# Side-chain replacements in a nanobody against an alpha/beta fold hydrolase

## The starting design

The starting design was a 114-residue nanobody (VHH) that sat against the C-terminal region of an alpha/beta fold hydrolase from Alphaproteobacteria. All structures and binding effects described here were computed rather than measured.

Target sequence: MCGVTAFPPILRRAFVDLTDGQVHVRRVAGSAGQVPLLCLHQSPASSLTYAEILPLFGRTAVAVDTPGFGESFRPAVRPDVPAYARWIGAVAAALGYPRIDVMGLFTGAAIASELAATRPDLVRRVVLAGPPLFDAAQRCGFVDNAWPVAPQPDGSHLQREWQRTMARPMPVPFARRCDAFNEYYRGGANAIWGELAVADYALADTLPRIAQPTLVLQPEGIHGDGAGALALLPNGRIRPIACLGYAMLQAVPDRVAAEVASFLDGDAA

Starting nanobody sequence: QVQLVESGGGLVQAEGSLRLSCLVSGDTSSVIAIGWYRQAPGKQREFVARINEYGQIFYADSVRGRFTISKDNSKKTLYLQMGSLQPEDTAVYYCRLDTLSEYWGQGTQVTVSS

The two are predicted to dock like this:
């Protein structure tokens, strides 16, 4: 066939060597000349969160297993959000990317915000899905319900977290919910550290420092406050997504990818 | 819903000043922020200045110290006082109001001659 473009992008897995250890990624290759997109998952999870959407962005896109999750190295001490952001910056450098766009969901949105604020030389545009902006009462409730609980020798943590997970309304097939559950403990016993790092992070102080164009994706029925985040962003935009936040990347990946691509390729403001 | 009408644009000499106005009509009870944006010929639209619902003000680095954003709630009007104007400030200036929806005005042309 004359003029046929490449086959649909194939999702590939790789390891990236950092000083502190190896980082696992899922990625697709895109056209030359486009700025690559780094994608940061929620907690507890892994780069599997982006498996359905990565091929749809129409550019080089890399979803990272945040250290402590998936198949990335396991930090010896509990990280804060700045530590996660430094590792993501190091992943970009190790991949040879002098410039990136960054996207994050929940925990990943906090990490993306920190990276954008501290590395304006690296981050061109920012996408925040469900940014975890808390007041004091919300933070306290979030800490009290942080998940997943530590593994127990009798396996009781699995039954507890399964019941807690399945009580949530998630408009995705059951098999996909099982895949997501399997990622909770893949990174080891300390998966709760991701939510604890978010709880300790003053996102309200970071958002005003993000000068880059920023898109806020506002899903239905989730933690976080997209309107509050938009108010604090100097150069922000907001797009509602008619889907629960926990499921939006799997249940409506085409819609989310279209909004992100339009933002990354279009006018900044 | 919400409508925005900009005015006050025109031709001005370098080092001059100009005051833009944006009249807001409709339901403003859910406003998150309101601001000014501009698009120069052949360039992407860019952020200029913004006031959020808490009264916090943000400026692009390129205009900080030269432009002042303000609003008069009784007149439902947003202002941009532009001073020390340079030819690179030549653009169509747009008012944008954010709720969970995004509203734009038609724009007003500012031309700064050397």

Residues are numbered sequentially along each chain, not by an antibody scheme. The binder's I32 (CDR1) lay against target helix residues A227, L230 and A231, and its D98 (CDR3) against L230. In CDR2, R50 and N52 hydrogen-bonded to the target backbone, while F58 covered target P208, L232 and P234. In CDR3, R96 bonded to the backbone of target G236, and E102 formed salt bridges with target R237 and R239.

The framework also took part. Binder F47 rested on target P234 and N235, while Y37, Q44, R45 and W104 met the target's tail, G266 to A269. Each design below was compared with its parent, the best design up to that point.

## R96I

Carrying R96I, the complex was predicted to be far less stable than with the parent. In CDR3, R96 had hydrogen-bonded to the backbone of target G236, despite lying near the like-charged target R237. The variant could not be placed reliably on the target. Isoleucine removes the charge repulsion but has no side-chain donor, so the hydrogen bond may have been worth more than the repulsion cost. The parent was kept.

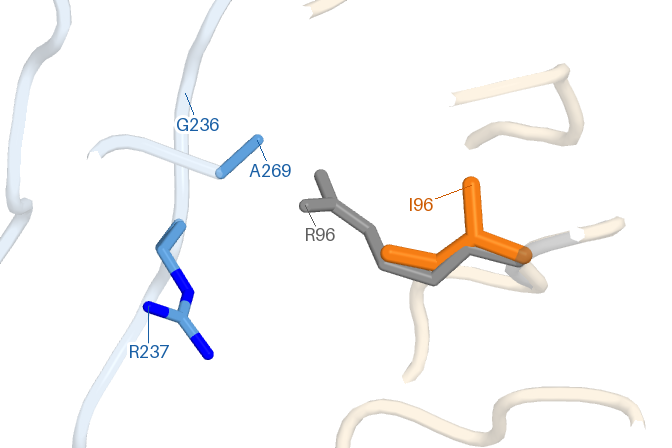
R96I overlaid on the parent's pose near target G236, R237 and A269, with the old side chain gray, the new one orange and target residues blue. In every panel, a dashed line is a polar contact in that particular model; the text counts only contacts that most of the models share.

## V31A/S101E

When V31A/S101E was introduced, the predicted verdict for binding was severe impairment. Neither V31 in CDR1 nor S101 in CDR3 had held a steady contact with the target, so the contacts did not explain why the variant lacked a dependable binding mode. A change in loop shape or the added negative charge could have been responsible. The pair was dropped.

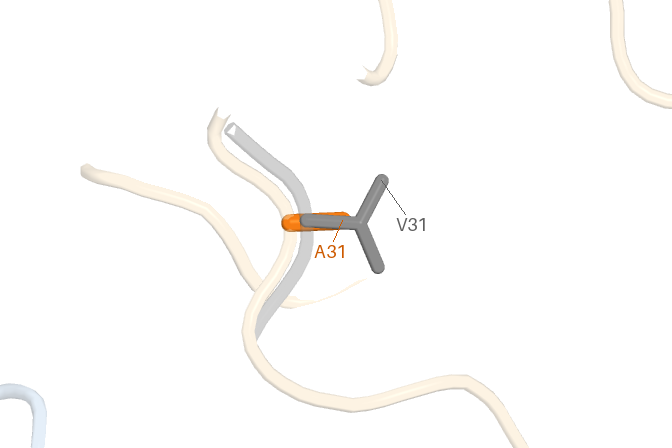
V31A overlaid on the parent's pose, with no target residue close enough to be drawn.

## V31T/Y54L/Q56L

Of the parent and the V31T/Y54L/Q56L variant, the better predicted binder was the variant. Position 31 in CDR1 still made no steady contact. In CDR2, Y54 had grazed target A231 whereas L54 did not, and L56 brushed target L232 as Q56 had.

Farther away, binder R45 gained a hydrogen bond to the backbone of target A269 and came near the like-charged R237, while binder W104 lost its packing against A269. The benefit may therefore have been indirect, and no single replacement could be credited. This design became the parent.

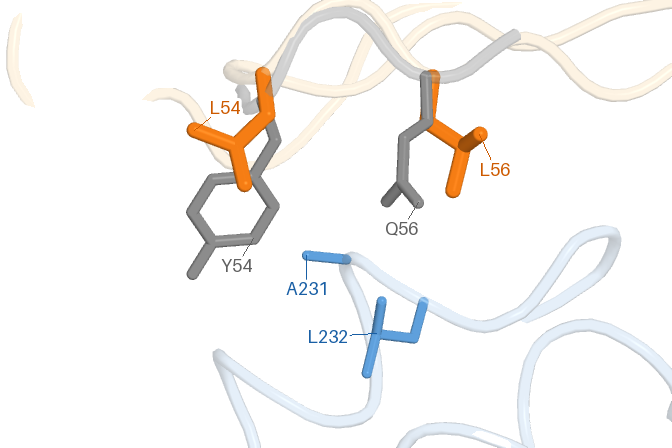
Y54L and Q56L beside target A231 and L232.

## F58N

With F58N, the modelled complex appeared far less stable than the parent's. The CDR2 phenylalanine had covered target P208, L232 and P234, and without it no well-defined arrangement emerged. These target residues form a nonpolar patch suited to an aromatic ring, and asparagine was probably too small and polar to substitute. F58 was retained.

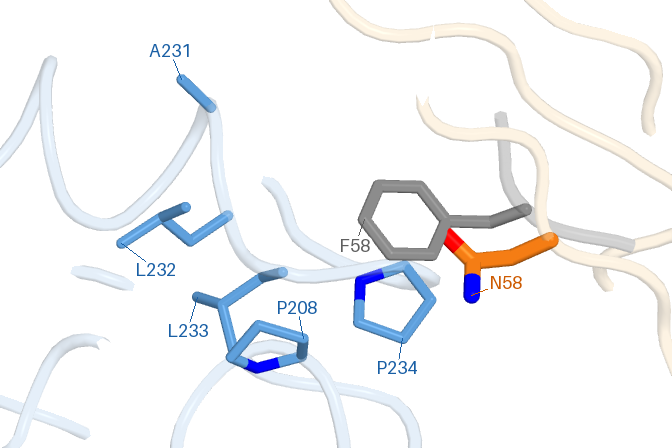
F58N with target P208, A231, L232, L233 and P234.

## T31A/E53Y

Introducing T31A/E53Y improved predicted binding. In CDR2, E53 had made no lasting contact, whereas Y53 lay against target A231. Alanine's small methyl group leaves room for a ring to settle on the helix, which offered a plausible explanation, although E53Y was not tested alone.

Position 31 in CDR1 remained out of steady contact. Alanine's presence there in an improved design suggested that S101E had been the more harmful part of V31A/S101E. Both T31A and E53Y were carried forward.

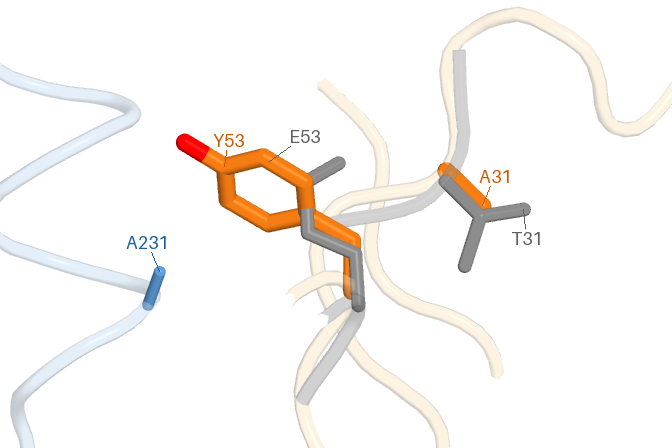
T31A and E53Y, shown with target A231.

## E102D

Between the parent and the E102D variant, the parent was expected to bind far better. E102 in CDR3 had formed salt bridges with R237 and R239 on a target strand, and the variant found no reliable position. Aspartate keeps the negative charge but is one methylene shorter, so reach and geometry appeared to matter as well as charge. The glutamate stayed.

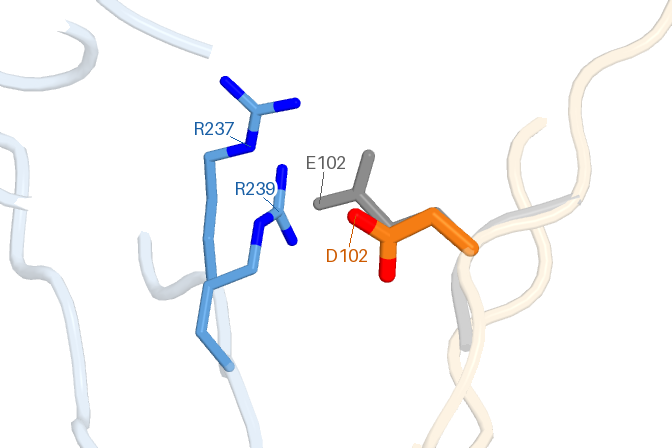
E102D overlaid on the parent's pose, with target R237 and R239.

## N52P

Carrying N52P, the complex was computed to be much less stable than with the parent. N52 in CDR2 had rested against target A231 and hydrogen-bonded to its backbone, whereas the variant's placement was uncertain. Proline cannot donate a hydrogen bond and restricts the backbone, so it may have both removed the bond and distorted the loop. It was not adopted.

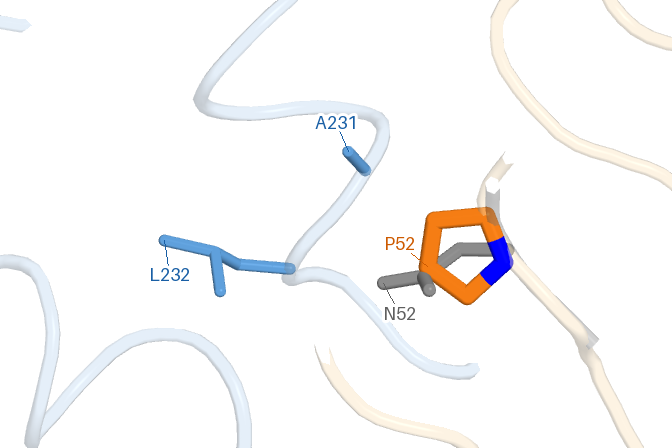
N52P next to target A231 and L232.

## N52S/L56P

When N52S/L56P was introduced into CDR2, predicted binding was impaired. S52 preserved both the packing and the backbone hydrogen bond with target A231, and P56 lightly touched A231 as well as the L232 that L56 had brushed. Binder F58 gained contact with target L233, but binder Y53 lost its contact with A231.

The shorter serine or the rigid proline may have shifted the loop enough to displace the tyrosine, though their effects could not be separated. The parent was unchanged.

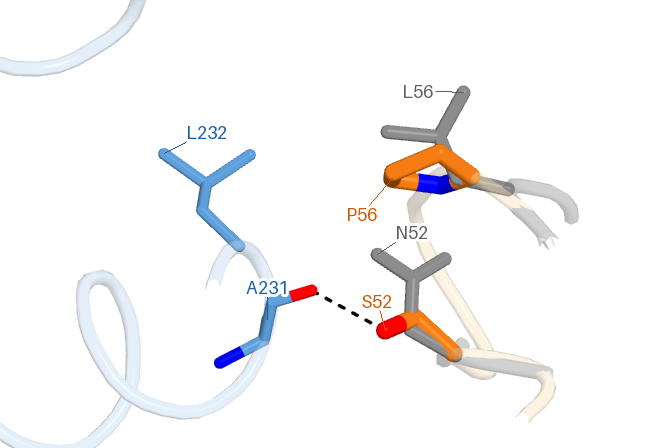
N52S and L56P with target A231 and L232.

## I32M

Of the parent and the I32M variant, the parent was by far the better predicted binder. I32 in CDR1 had fitted against target A227, L230 and A231, and no trustworthy complex was obtained with methionine. Both residues are hydrophobic, which suggested that this helix face preferred the compact, branched isoleucine to a longer, flexible chain. I32 was kept.

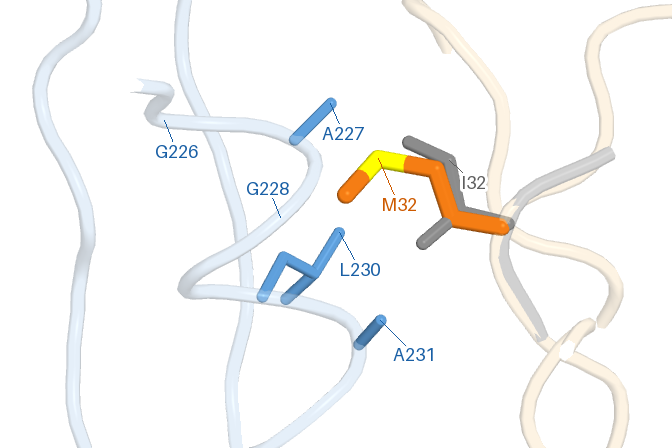
I32M overlaid on the parent's pose, with target G226, A227, G228, L230 and A231.

## L56Q

With L56Q, the modelled complex appeared more stable than the parent's. This replacement restored the starting CDR2 residue, and glutamine, like leucine, only skimmed target L232. The new contacts arose in the framework, where the backbone of binder R45 hydrogen-bonded to the backbones of target A268 and A269.

A polar residue may suit a position with so little contact, but the local contacts did not explain the distant change. The result also suggested that V31T/Y54L/Q56L had not owed its gain to Q56L, although the background differed. This design became the parent.

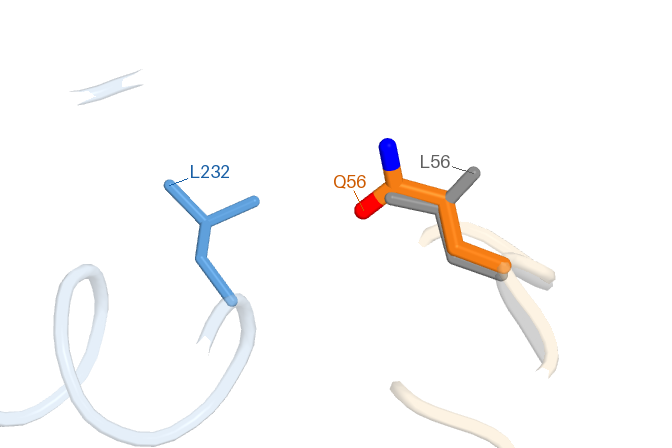
L56Q beside target L232.

## D98K

Introducing D98K greatly impaired predicted binding. In this parent, D98 in CDR3 made only marginal contact with target L230 and G236, yet the lysine variant had no clear binding mode. The charge reversal put a long, positive side chain near target R237 and R239, so repulsion was a likely cause. The replacement was discarded.

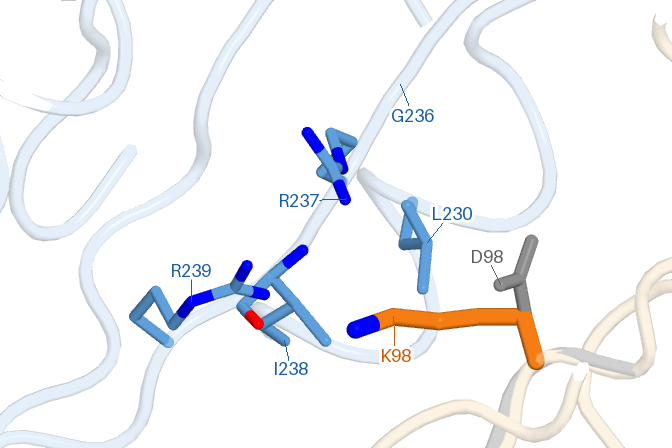
D98K overlaid on the parent's pose, with target L230, G236, R237, I238 and R239.

## N52I/F58H

Between the parent and the N52I/F58H variant, the predictions strongly favored the parent. In CDR2, N52 had bonded to the backbone of target A231, and F58 had covered target P208, L232 and P234. The variant could not be positioned with any certainty. Isoleucine lacks a side-chain donor, and histidine is smaller and more polar than phenylalanine, so either could have contributed. Neither was kept.

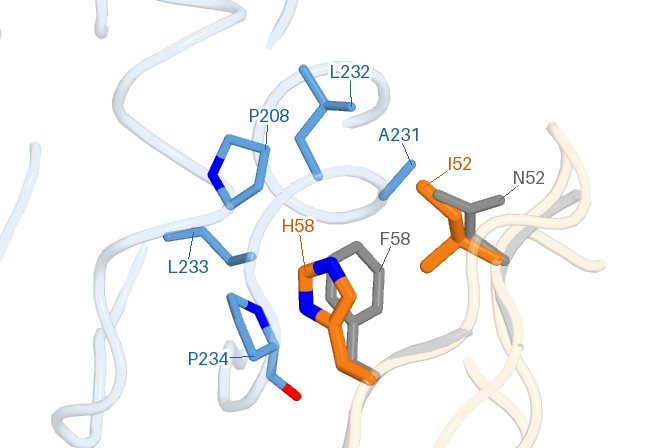
N52I and F58H overlaid on the parent's pose, with target P208, A231, L232, L233 and P234.

## R50F/T99I/L100I

Carrying R50F/T99I/L100I, the complex was predicted to be far less stable than with the parent. R50 in CDR2 had hydrogen-bonded to the backbones of target L230 and L233. In CDR3, T99 had grazed target L230 and I238, and L100 had rested on I238.

No dependable arrangement was found for the variant. Phenylalanine cannot supply arginine's hydrogen bonds, which made R50F a plausible cause, but the isoleucines might also have disturbed CDR3. The parent was retained.

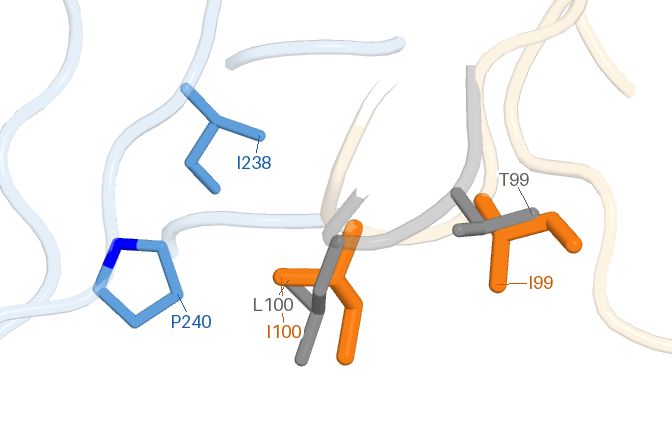
T99I and L100I overlaid on the parent's pose, with target I238 and P240.

## I32F/R96H

When I32F/R96H was introduced, computed binding deteriorated sharply. Binder I32 had fitted against target A227, L230 and A231, and binder R96 had reached the backbone of target G236, but the variant's contacts could not be established. Phenylalanine may have been too bulky for the helix face, and histidine too short for the bond. Both readings agreed with the earlier single replacements at these positions, though neither was isolated here. The pair was rejected.

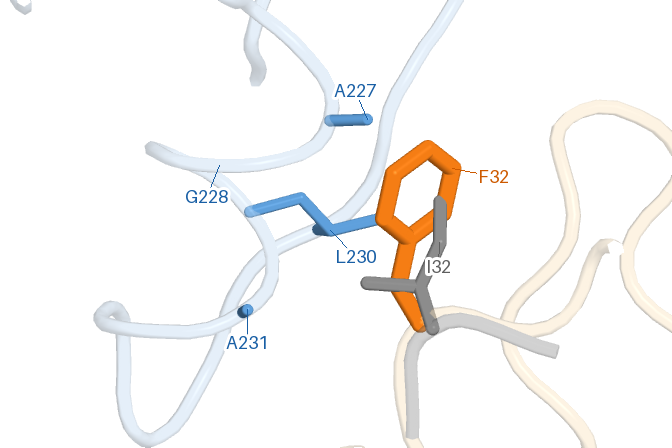
I32F overlaid on the parent's pose, with target A227, G228, L230 and A231.

## L100R

Of the parent and the L100R variant, the parent was predicted to bind far better. L100 in CDR3 had packed against target I238, whereas arginine only brushed Q218, A227 and I238. At the target's tail, binder Q44 lost its packing against D267, and binder R45 lost its backbone pairing with A268 and A269. Exchanging a nonpolar contact for a long, charged side chain may have altered how the whole nanobody sat. Leucine stayed.

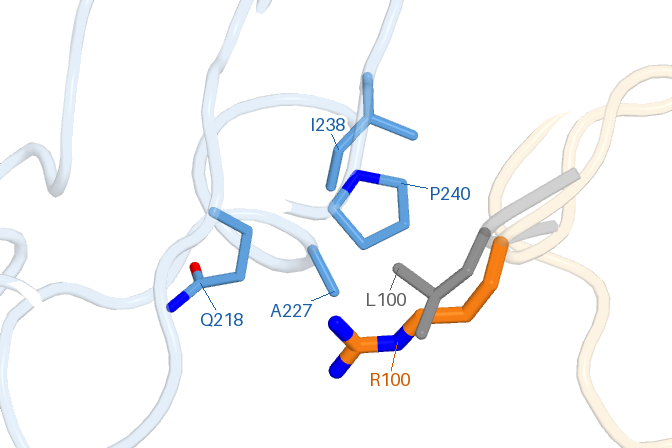
L100R with target Q218, A227, I238 and P240.

## F58D/L100P

With F58D/L100P, the modelled complex appeared much less stable than the parent's. Binder F58 had covered target P208, L232 and P234, and binder L100 had lain against I238, while the variant had no reliable placement. Aspartate would bring a charge to a nonpolar patch, and proline could bend CDR3 away from I238. Either might have explained the loss, and neither was carried forward.

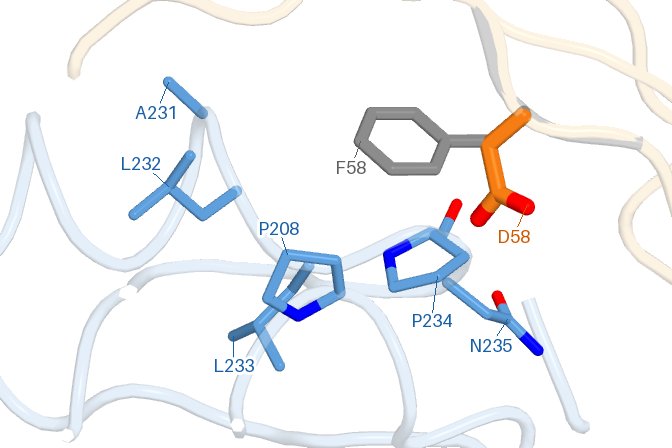
F58D overlaid on the parent's pose, with target P208, A231, L232, L233, P234 and N235.

## The final design

The best design was the one obtained with L56Q. It differed from the start by V31A/E53Y/Y54L and was predicted to bind far better, with a confidently modelled interface.

Final nanobody sequence: QVQLVESGGGLVQAEGSLRLSCLVSGDTSSAIAIGWYRQAPGKQREFVARINYLGQIFYADSVRGRFTISKDNSKKTLYLQMGSLQPEDTAVYYCRLDTLSEYWGQGTQVTVSS

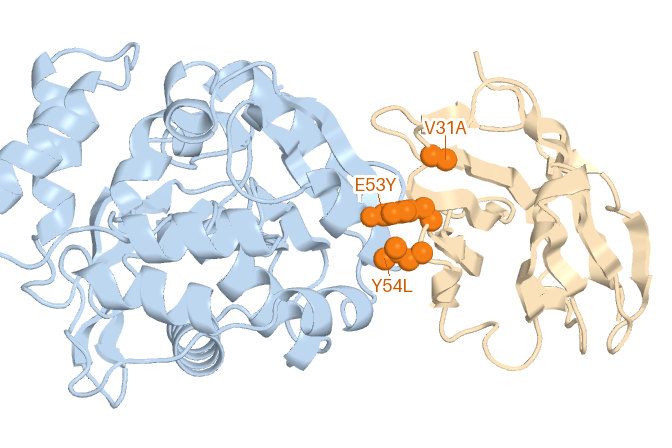
The whole final complex, with the target pale blue, the binder pale orange and side chains that differ from the start as orange spheres.

## What the target wants from a binder

The predictions favored well-fitted nonpolar side chains: a compact, branched I32 on target A227, L230 and A231, an aromatic F58 over P208, L232 and P234, and L100 against I238. An added ring at binder position 53, resting on target A231, accompanied a further gain. At the barely engaged position 56, glutamine was preferred to leucine.

Around these contacts, the favored binder offered hydrogen-bond donors to the target backbone, from R50 to L230 and L233, from N52 to A231, and from R96 to G236. It also had an acid, E102, long enough to reach target R237 and R239. Framework residues Y37, Q44, R45 and F47 held the target's tail and the loop at P234 and N235, although they were never varied.

The predictions argued against polar residues at binder position 58, longer or bulkier ones at 32, proline or the loss of a donor at the backbone-binding positions, a shorter acid at 102, and positive charge at 98 or 100. They favored preserving the established contacts and making changes at the edge of the interface.